The target was a helix-hairpin-helix DNA-binding motif class 1 domain-containing protein from Zhongshania, or possibly one domain of it: MKTILRRLSATRILLALVLSLGFLSPSYALDVNTATAEELQTLKRVGPKRAAAIIRYREENGSINSAEELMKVPSIGRSVIAANGDELTFSTNKSKPADE

The starting design was an 87-residue minibinder: SDDDNFKKILKKALKLQKKIAKALKKAKTKRQYIRAMFKIMSYVKEFIEYLKKQIKNHGGSVRAKLLLISYKKILKEAKIDYNKAKQ

Structure prediction before any mutation:
Amino acid sequence: MKTILRRLSATRILLALVLSLGFLSPSYALDVNTATAEELQTLKRVGPKRAAAIIRYREENGSINSAEELMKVPSIGRSVIAANGDELTFSTNKSKPADE
Amino acid sequence: SDDDNFKKILKKALKLQKKIAKALKKAKTKRQYIRAMFKIMSYVKEFIEYLKKQIKNHGGSVRAKLLLISYKKILKEAKIDYNKAKQ
Repeated sequence: MKTILRRLSATRILLALVLSLGFLSPSYALDVNTATAEELQTLKRVGPKRAAAIIRYREENGSINSAEELMKVPSIGRSVIAANGDELTFSTNKSKPADE
Repeated sequence: SDDDNFKKILKKALKLQKKIAKALKKAKTKRQYIRAMFKIMSYVKEFIEYLKKQIKNHGGSVRAKLLLISYKKILKEAKIDYNKAKQ
């Protein structure tokens, strides 16, 4: 029993390590619809207030499907979009392999 | 440039993951597991400090910051598992 609990713990650690390698992909982009408040704050010019605004917007209005729609979020303008470039994604394109 | 930096980070992460996998595989007893978890926390802490330096020196890319968040979370979970095993 206790050996099994240690193996489950070890498996969880190894899985988390392997999954983290996905962030190093040259094509990786942060999905604004699935990102946590902490993850959203990895974006340039996005602090706690802007991250909370993004989350509130998607909870109230559904998925944010474009940079143009993201700019409808209070305090999010063209400068935030420009600063982050192609590090953003707005759909399930990134999540397609994860859904399988 | 940025691609070279991420290649370095990837190589270092893969080496770390190999060391962690080996330590966990060799730990057959409770005592061996406790020793392995202590080593793993040490390795992860060192990598976290490496990432902090890379973010400071090369700018805070989304990818590097997300990796840092993930490893801080892994360290937190490893510490919980270590403390539980010692009880």

The site ran along a largely hydrophobic helix near the target's N terminus, from Arg6 to Leu24. It continued over the following loop to a second helical segment spanning Glu38 to Thr42, with target Glu87 nearby. Binder helices 1 and 3 lay against the hydrophobic helix, binder helix 2 met its N-terminal part, and the start of helix 3 covered the rest of the site. All structures and outcomes described here were computed from models of the interface rather than measured. Each trial was made on, and compared with, the best design up to that point, termed the current lead, and all mutations were in the binder.

Trial 1 combined Ser61 to Glu with Val62 to Ile, which sharply lowered affinity in silico. Val62 had rested against target Thr42, Leu43 and Glu87, with a hydrogen bond from its backbone to Glu87. Ile62 touched target Leu30 and Glu87 but lacked that bond, while Glu61 placed a negative charge beside Glu87. Repulsion, disturbed packing or both may have been responsible.

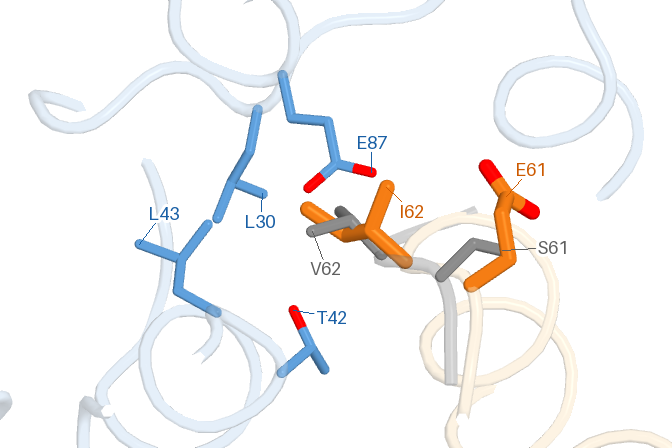
Ser61 to Glu and Val62 to Ile, with old side chains in gray, new ones in orange, and target Leu30, Thr42, Leu43 and Glu87 in blue. In every panel, a dashed line is a polar contact in that particular model; the discussion ignores those that don't recur across predictions.

In trial 2, predicted binding with Arg63 to Lys worsened. Near the start of helix 3, both side chains lay against target Phe23 and Tyr28 and hydrogen bonded to the backbone of Ser25. The contacts therefore did not explain the loss, and arginine was retained.

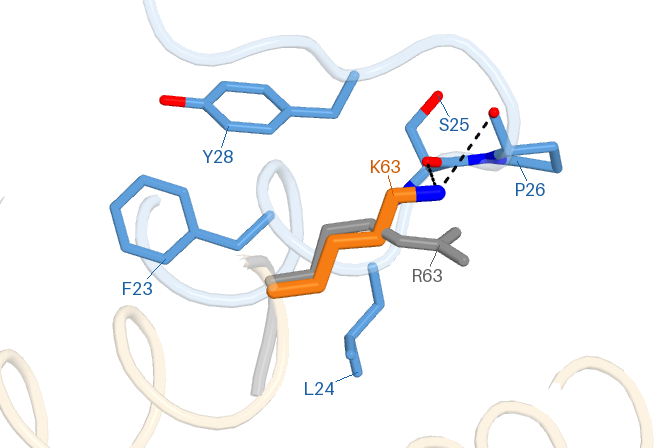
Arg63 to Lys beside target Phe23, Ser25 and Tyr28.

Trial 3 evaluated Asp81 to Lys, and the prediction was strongly unfavorable. Asp81, late in helix 3, had formed a hydrogen bond with target Ser9 and a salt bridge with target Arg12. The variant could not be placed reliably on the target, so its contacts were unknown, although a positive charge facing Arg12 was a plausible cause.

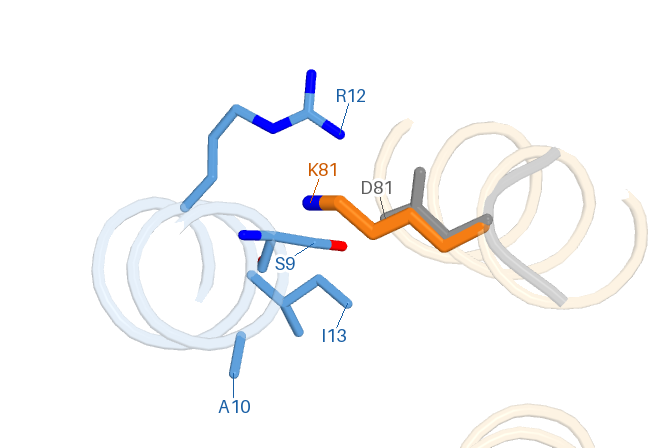
Asp81 to Lys near target Ser9 and Arg12, with the variant superimposed on the earlier design's pose.

In trial 4, computed affinity after Leu10 to Phe was essentially unchanged. The ring preserved this helix 1 position's contact with target Leu24 and also reached target Leu21. The added hydrophobic contact brought no evident benefit, and the mutation was not kept.

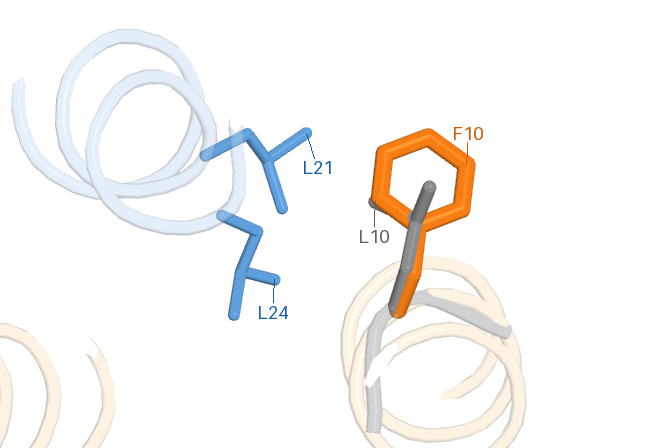
Leu10 to Phe with target Leu21 and Leu24.

The trial 5 variant, carrying Tyr33 to Asp and Ile74 to Tyr, was predicted to be a severely impaired binder. In helix 2, Asp33 formed salt bridges with target Arg6 and Arg7 but lost the tyrosine's hydrogen bond to Ser9. In helix 3, Tyr74 retained target Ala16 and gave up Leu17, and contacts along binder helix 1 also shifted. Disrupted packing may have outweighed the new charge pairs, but neither mutation could be blamed individually.

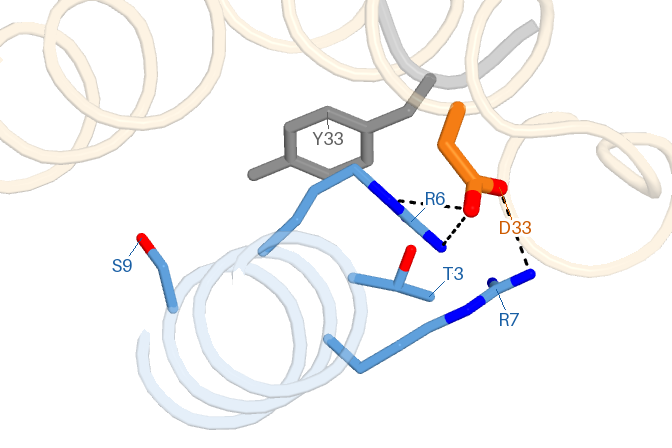
Tyr33 to Asp near target Arg6, Arg7 and Ser9.

Trial 6 introduced Leu66 to Met, which raised affinity in silico. Methionine occupied the same niche as leucine, among target Phe23, Tyr28, Leu30, Glu39 and Thr42. Nearby, binder Leu67 and Ser70 gained contact with target Phe23, and binder Ile69 with target Glu39. The flexible, unbranched side chain may have let helix 3 settle more closely. This variant became the current lead.

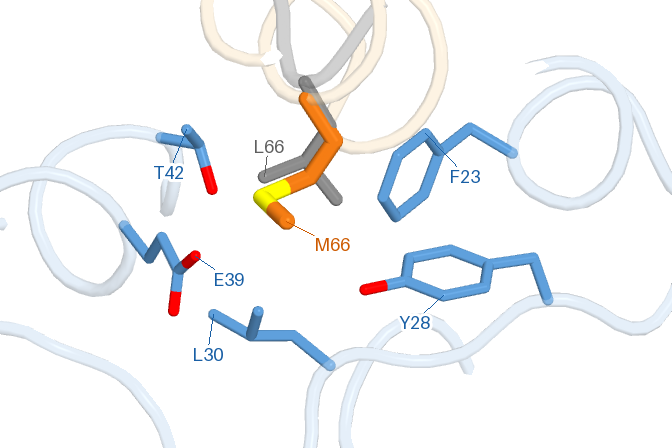
Leu66 to Met among target Phe23, Tyr28, Leu30, Glu39 and Thr42.

In trial 7, modelled binding with Ile74 to Leu weakened. Isoleucine had sat against target Ala16 and Leu17, whereas leucine met target Ile13 and Leu17. Because the two side chains are alike in size and hydrophobicity, the result suggested a sensitivity to shape.

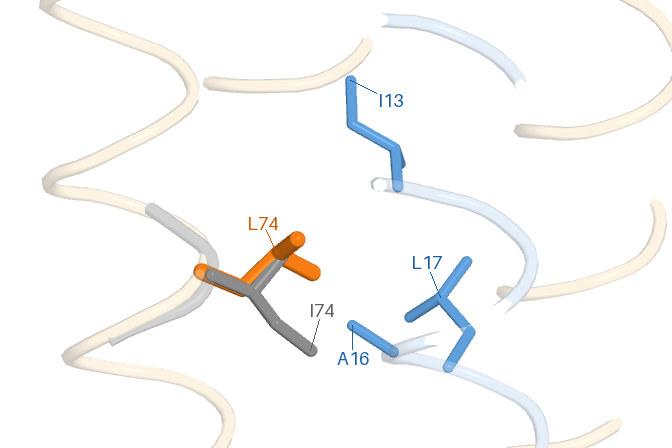
Ile74 to Leu against target Ile13, Ala16 and Leu17.

Trial 8 assessed Leu24 to Phe together with Asp81 to Glu, and the prediction was favorable. Binder Phe24, in helix 1, kept the contacts with target Ala10 and Leu14 and extended to Ile13. Glu81 still hydrogen bonded to target Ser9 but lacked the salt bridge to Arg12, and binder Tyr33 lost its own bond to Ser9. Fuller coverage of the hydrophobic helix could have offset these polar losses, although the mutations were not tested separately. Both joined Met66 in the current lead.

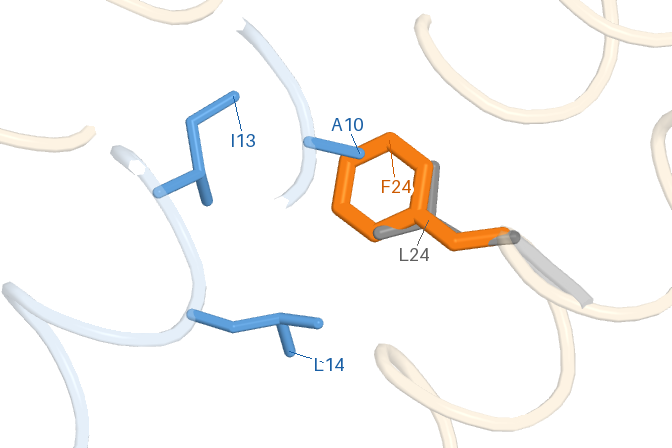
Binder Leu24 to Phe against target Ala10, Ile13 and Leu14.

In trial 9, predicted affinity after Phe24 to Arg and Ile74 to Pro was greatly reduced. The binder adopted a different pose, in which Arg24 left the patch around target Ala10, lay against target Leu17 and Leu21, and hydrogen bonded to Ser20 and the Leu17 backbone. Position 74 moved from target Ala16 and Leu17 to Phe23. Either a charge on a nonpolar patch or a proline within helix 3 could have disfavored the original arrangement.

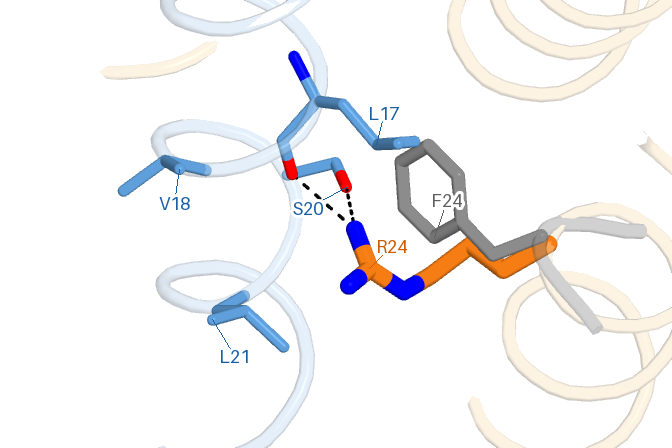
Phe24 to Arg near target Leu17, Ser20 and Leu21, with the old binder superimposed on the new pose.

The Ala13 to Val variant of trial 10 was computed to be a poorer binder. Ala13, in helix 1, had only grazed target Leu21. Valine made contact with target Leu24, and binder Tyr71 gained packing and a hydrogen bond with target Ser20. These gains left the decline unexplained, though valine's lower helix propensity may have contributed.

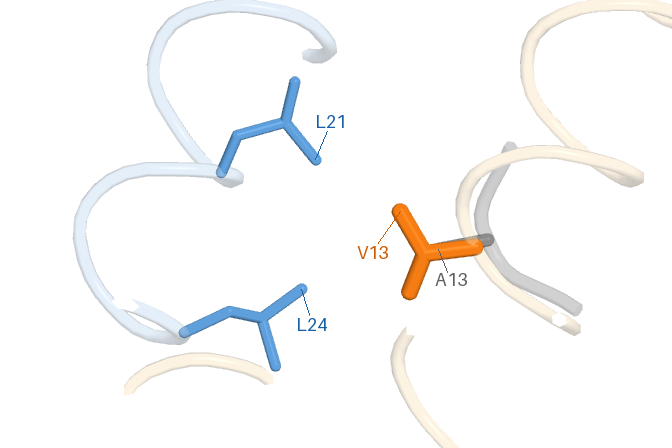
Ala13 to Val near target Leu21 and Leu24.

Trial 11 paired Ile9 to Trp with Phe24 to Tyr, which markedly lowered affinity in silico. Trp9 touched target Leu24 as isoleucine had, but binder Phe6 lost its contact there. Tyr24 retained target Ala10 and Leu14 without reaching Ile13. Gains elsewhere, including a salt bridge from binder Glu77 to target Arg12, did not compensate. Crowding by the indole and a hydroxyl in nonpolar surroundings were both possible causes.

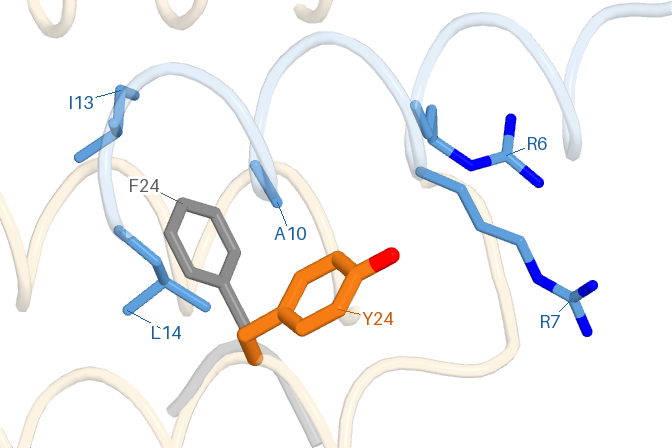
Phe24 to Tyr beside target Ala10, Ile13 and Leu14.

In trial 12, predicted binding with Gly60 to Ser held steady. This loop glycine had been at the edge of contact with target Thr42 and Lys44, and serine merely brushed Lys44. The position appeared to contribute little, and the current lead stood.

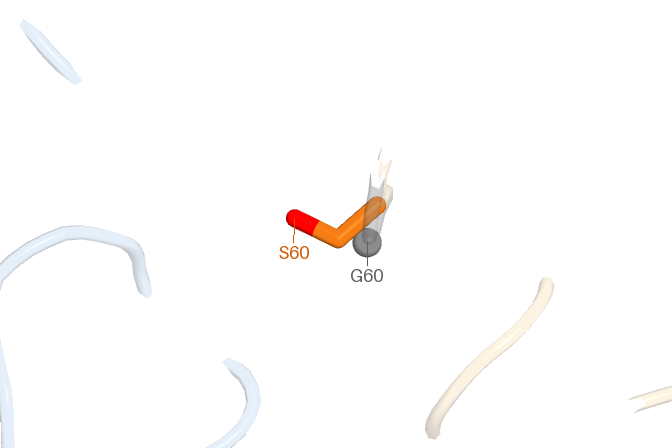
Gly60 to Ser, with no target residue near enough to be drawn.

Trial 13 examined Arg63 to Gly, and the computed effect was unfavorable. Removing the side chain abolished hydrogen bonds to the backbone of target Leu24 and Ser25, along with most of the packing against Phe23 and Tyr28. Binder Leu67 and Ser70 also parted from target Phe23. Although contacts formed elsewhere, such as binder Ala21 with target Leu14, a long side chain seemed to help hold helix 3 against the aromatic patch.

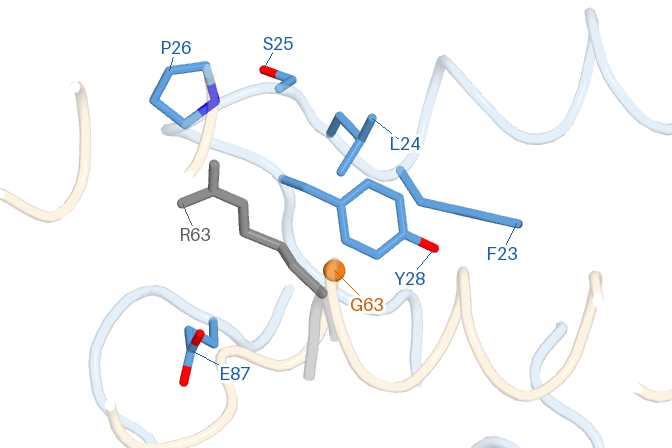
Arg63 to Gly beside target Phe23, Leu24, Ser25 and Tyr28.

In trial 14, modelled affinity after Lys73 to Arg was about the same. Lys73, in helix 3, had formed a salt bridge with target Glu39, and arginine engaged Glu38 as well. Surface charge pairs compete with water, which may explain why the addition made little difference. Lysine was retained.

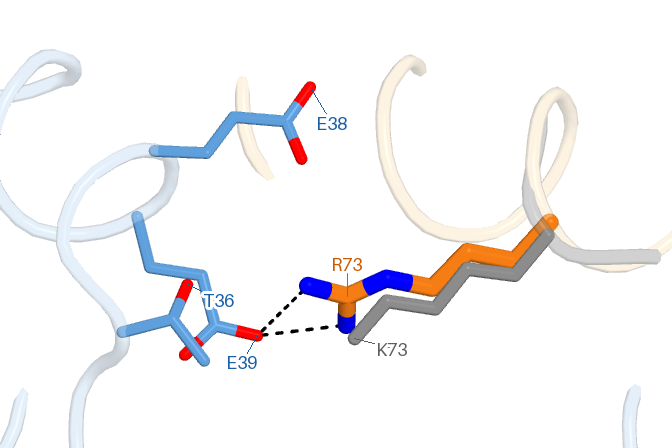
Lys73 to Arg near target Thr36, Glu38 and Glu39.

The Gln17 to Ile variant of trial 15 was predicted to be an improved binder. Glutamine, in helix 1, had touched target Leu17 and Leu21 and hydrogen bonded to the Leu17 backbone. Isoleucine gave up that bond, kept both leucines and added target Val18. Binder Ala21 gained contact with target Leu14, binder Ser70 hydrogen bonded to target Ser20, and binder Leu67 exchanged target Phe23 for Leu21. A nonpolar side chain probably suited this aliphatic surface better than an amide, and Ile17 was carried into the current lead.

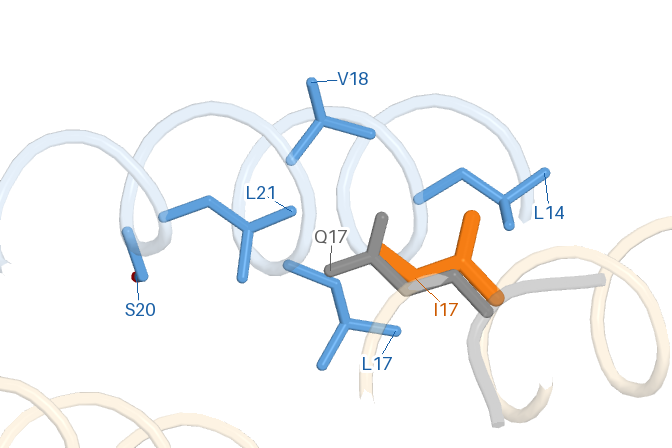
Gln17 to Ile against target Leu17, Val18 and Leu21.

Trial 16 applied Arg63 to Lys to the updated lead, and predicted binding held. Lysine lost the hydrogen bonds to the target backbone but lay against target Phe23, Leu24, Pro26 and Tyr28 and formed a salt bridge with Glu87. Binder Phe6 and Val62 lost contact with target Leu24 and Tyr28, respectively. The salt bridge, absent in trial 2, may have balanced these losses, suggesting that the mutation's effect depended on the surrounding design. Arginine stayed in place.

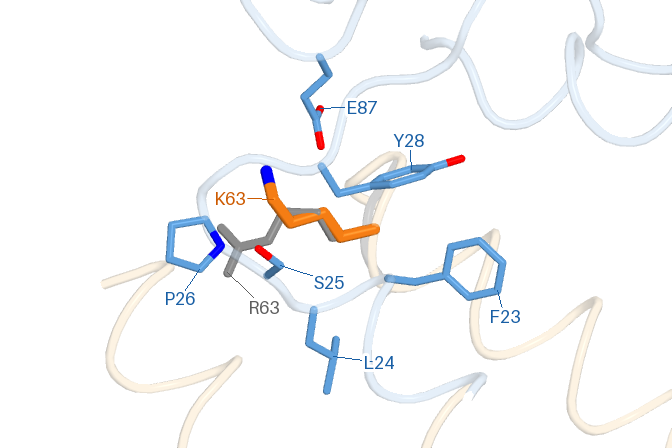
Arg63 to Lys with target Phe23, Pro26, Tyr28 and Glu87.

Trial 17 evaluated Leu10 to Tyr with Glu81 to Gln, and the prediction was neutral. Tyr10 reached target Leu21 as well as Leu24, as phenylalanine had, and Gln81 preserved the hydrogen bond to target Ser9. Binder Tyr33 also bonded to Ser9, and binder Lys73 paired with target Glu39. A negative charge at position 81 thus seemed dispensable, unless the two mutations had offsetting effects. Neither was adopted.

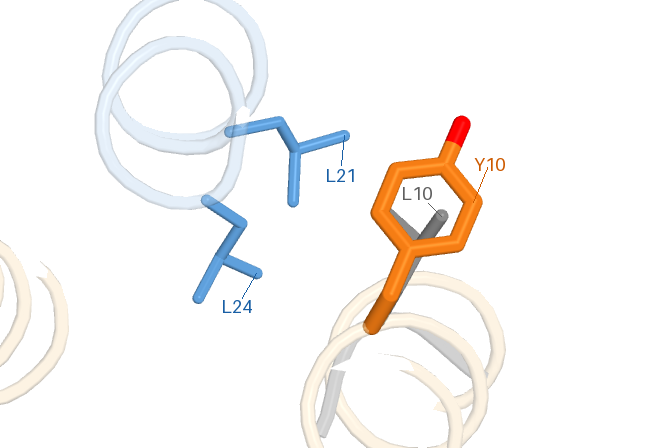
Leu10 to Tyr with target Leu21 and Leu24.

In trial 18, computed affinity after Ile74 to Thr was little changed. Threonine kept target Leu17 and lost Ala16, while binder Leu14 gained contact with target Leu21. Loss of the Ala16 contact was therefore unlikely to be the whole explanation for trial 7. The beta branching shared by threonine and isoleucine may have mattered more, although the two trials used different leads. Isoleucine was retained.

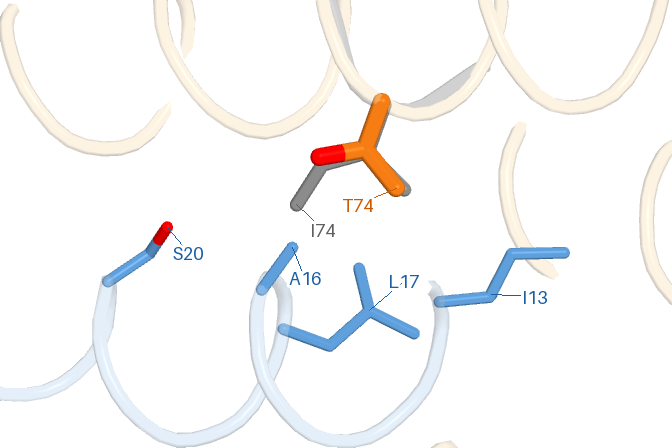
Ile74 to Thr near target Ile13, Ala16, Leu17 and Ser20.

The Lys28 to Glu variant of trial 19 was modelled as an equivalent binder and was not kept. Both residues at this loop position made only glancing contact with target Arg6. Glutamate offered a complementary charge but formed no salt bridge, perhaps because it was too distant.

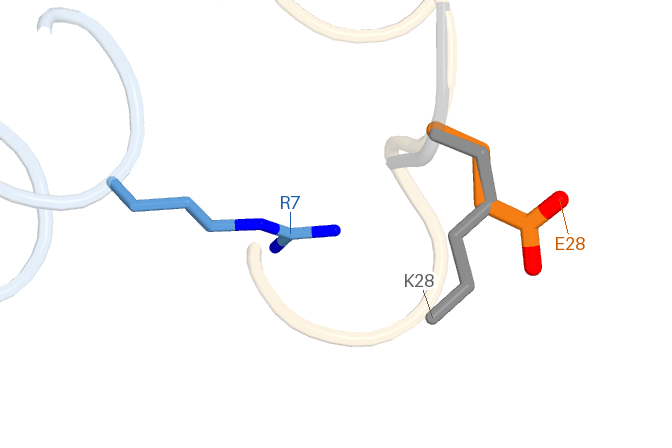
Lys28 to Glu with target Arg7.

The best design overall carried Gln17 to Ile, Leu24 to Phe, Leu66 to Met and Asp81 to Glu. It was predicted to bind far better than the starting design, and its interface was modelled with confidence.

Its sequence was: SDDDNFKKILKKALKLIKKIAKAFKKAKTKRQYIRAMFKIMSYVKEFIEYLKKQIKNHGGSVRAKMLLISYKKILKEAKIEYNKAKQ

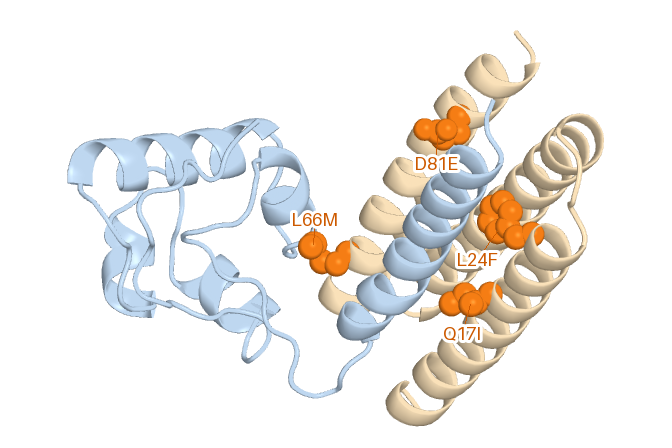
The final complex, with the target in pale blue, the binder in pale orange and side chains that differ from the start as orange spheres.

Taken together, the predictions favored close nonpolar coverage of the target's hydrophobic helix. Binder Phe6, Ile9 and Leu10 gathered around target Leu24, while binder Ile17, Ile20, Ala21 and Phe24 covered the stretch from target Ala10 to Leu21. An aliphatic residue at binder position 17 was favored on its own, whereas Phe24 was supported only in combination with Glu81. Along helix 3, the models favored a long basic side chain at position 63, most consistently arginine, and methionine at 66, both against target Phe23 and Tyr28. They also favored a beta-branched residue at 74 against target Leu17, and an acid or amide at 81 able to hydrogen bond with target Ser9.

The predictions argued against binder Lys81, Gly63, Leu74 and Val13. Large computed losses also accompanied Glu61 with Ile62, Asp33 with Tyr74, Arg24 with Pro74, and Trp9 with Tyr24, although these warnings applied only to the pairs. Aromatic residues at binder position 10, arginine at 73 and the loop mutations at 60 and 28 were tolerated without predicted benefit, so an added contact or complementary charge was not by itself a reason to expect tighter binding.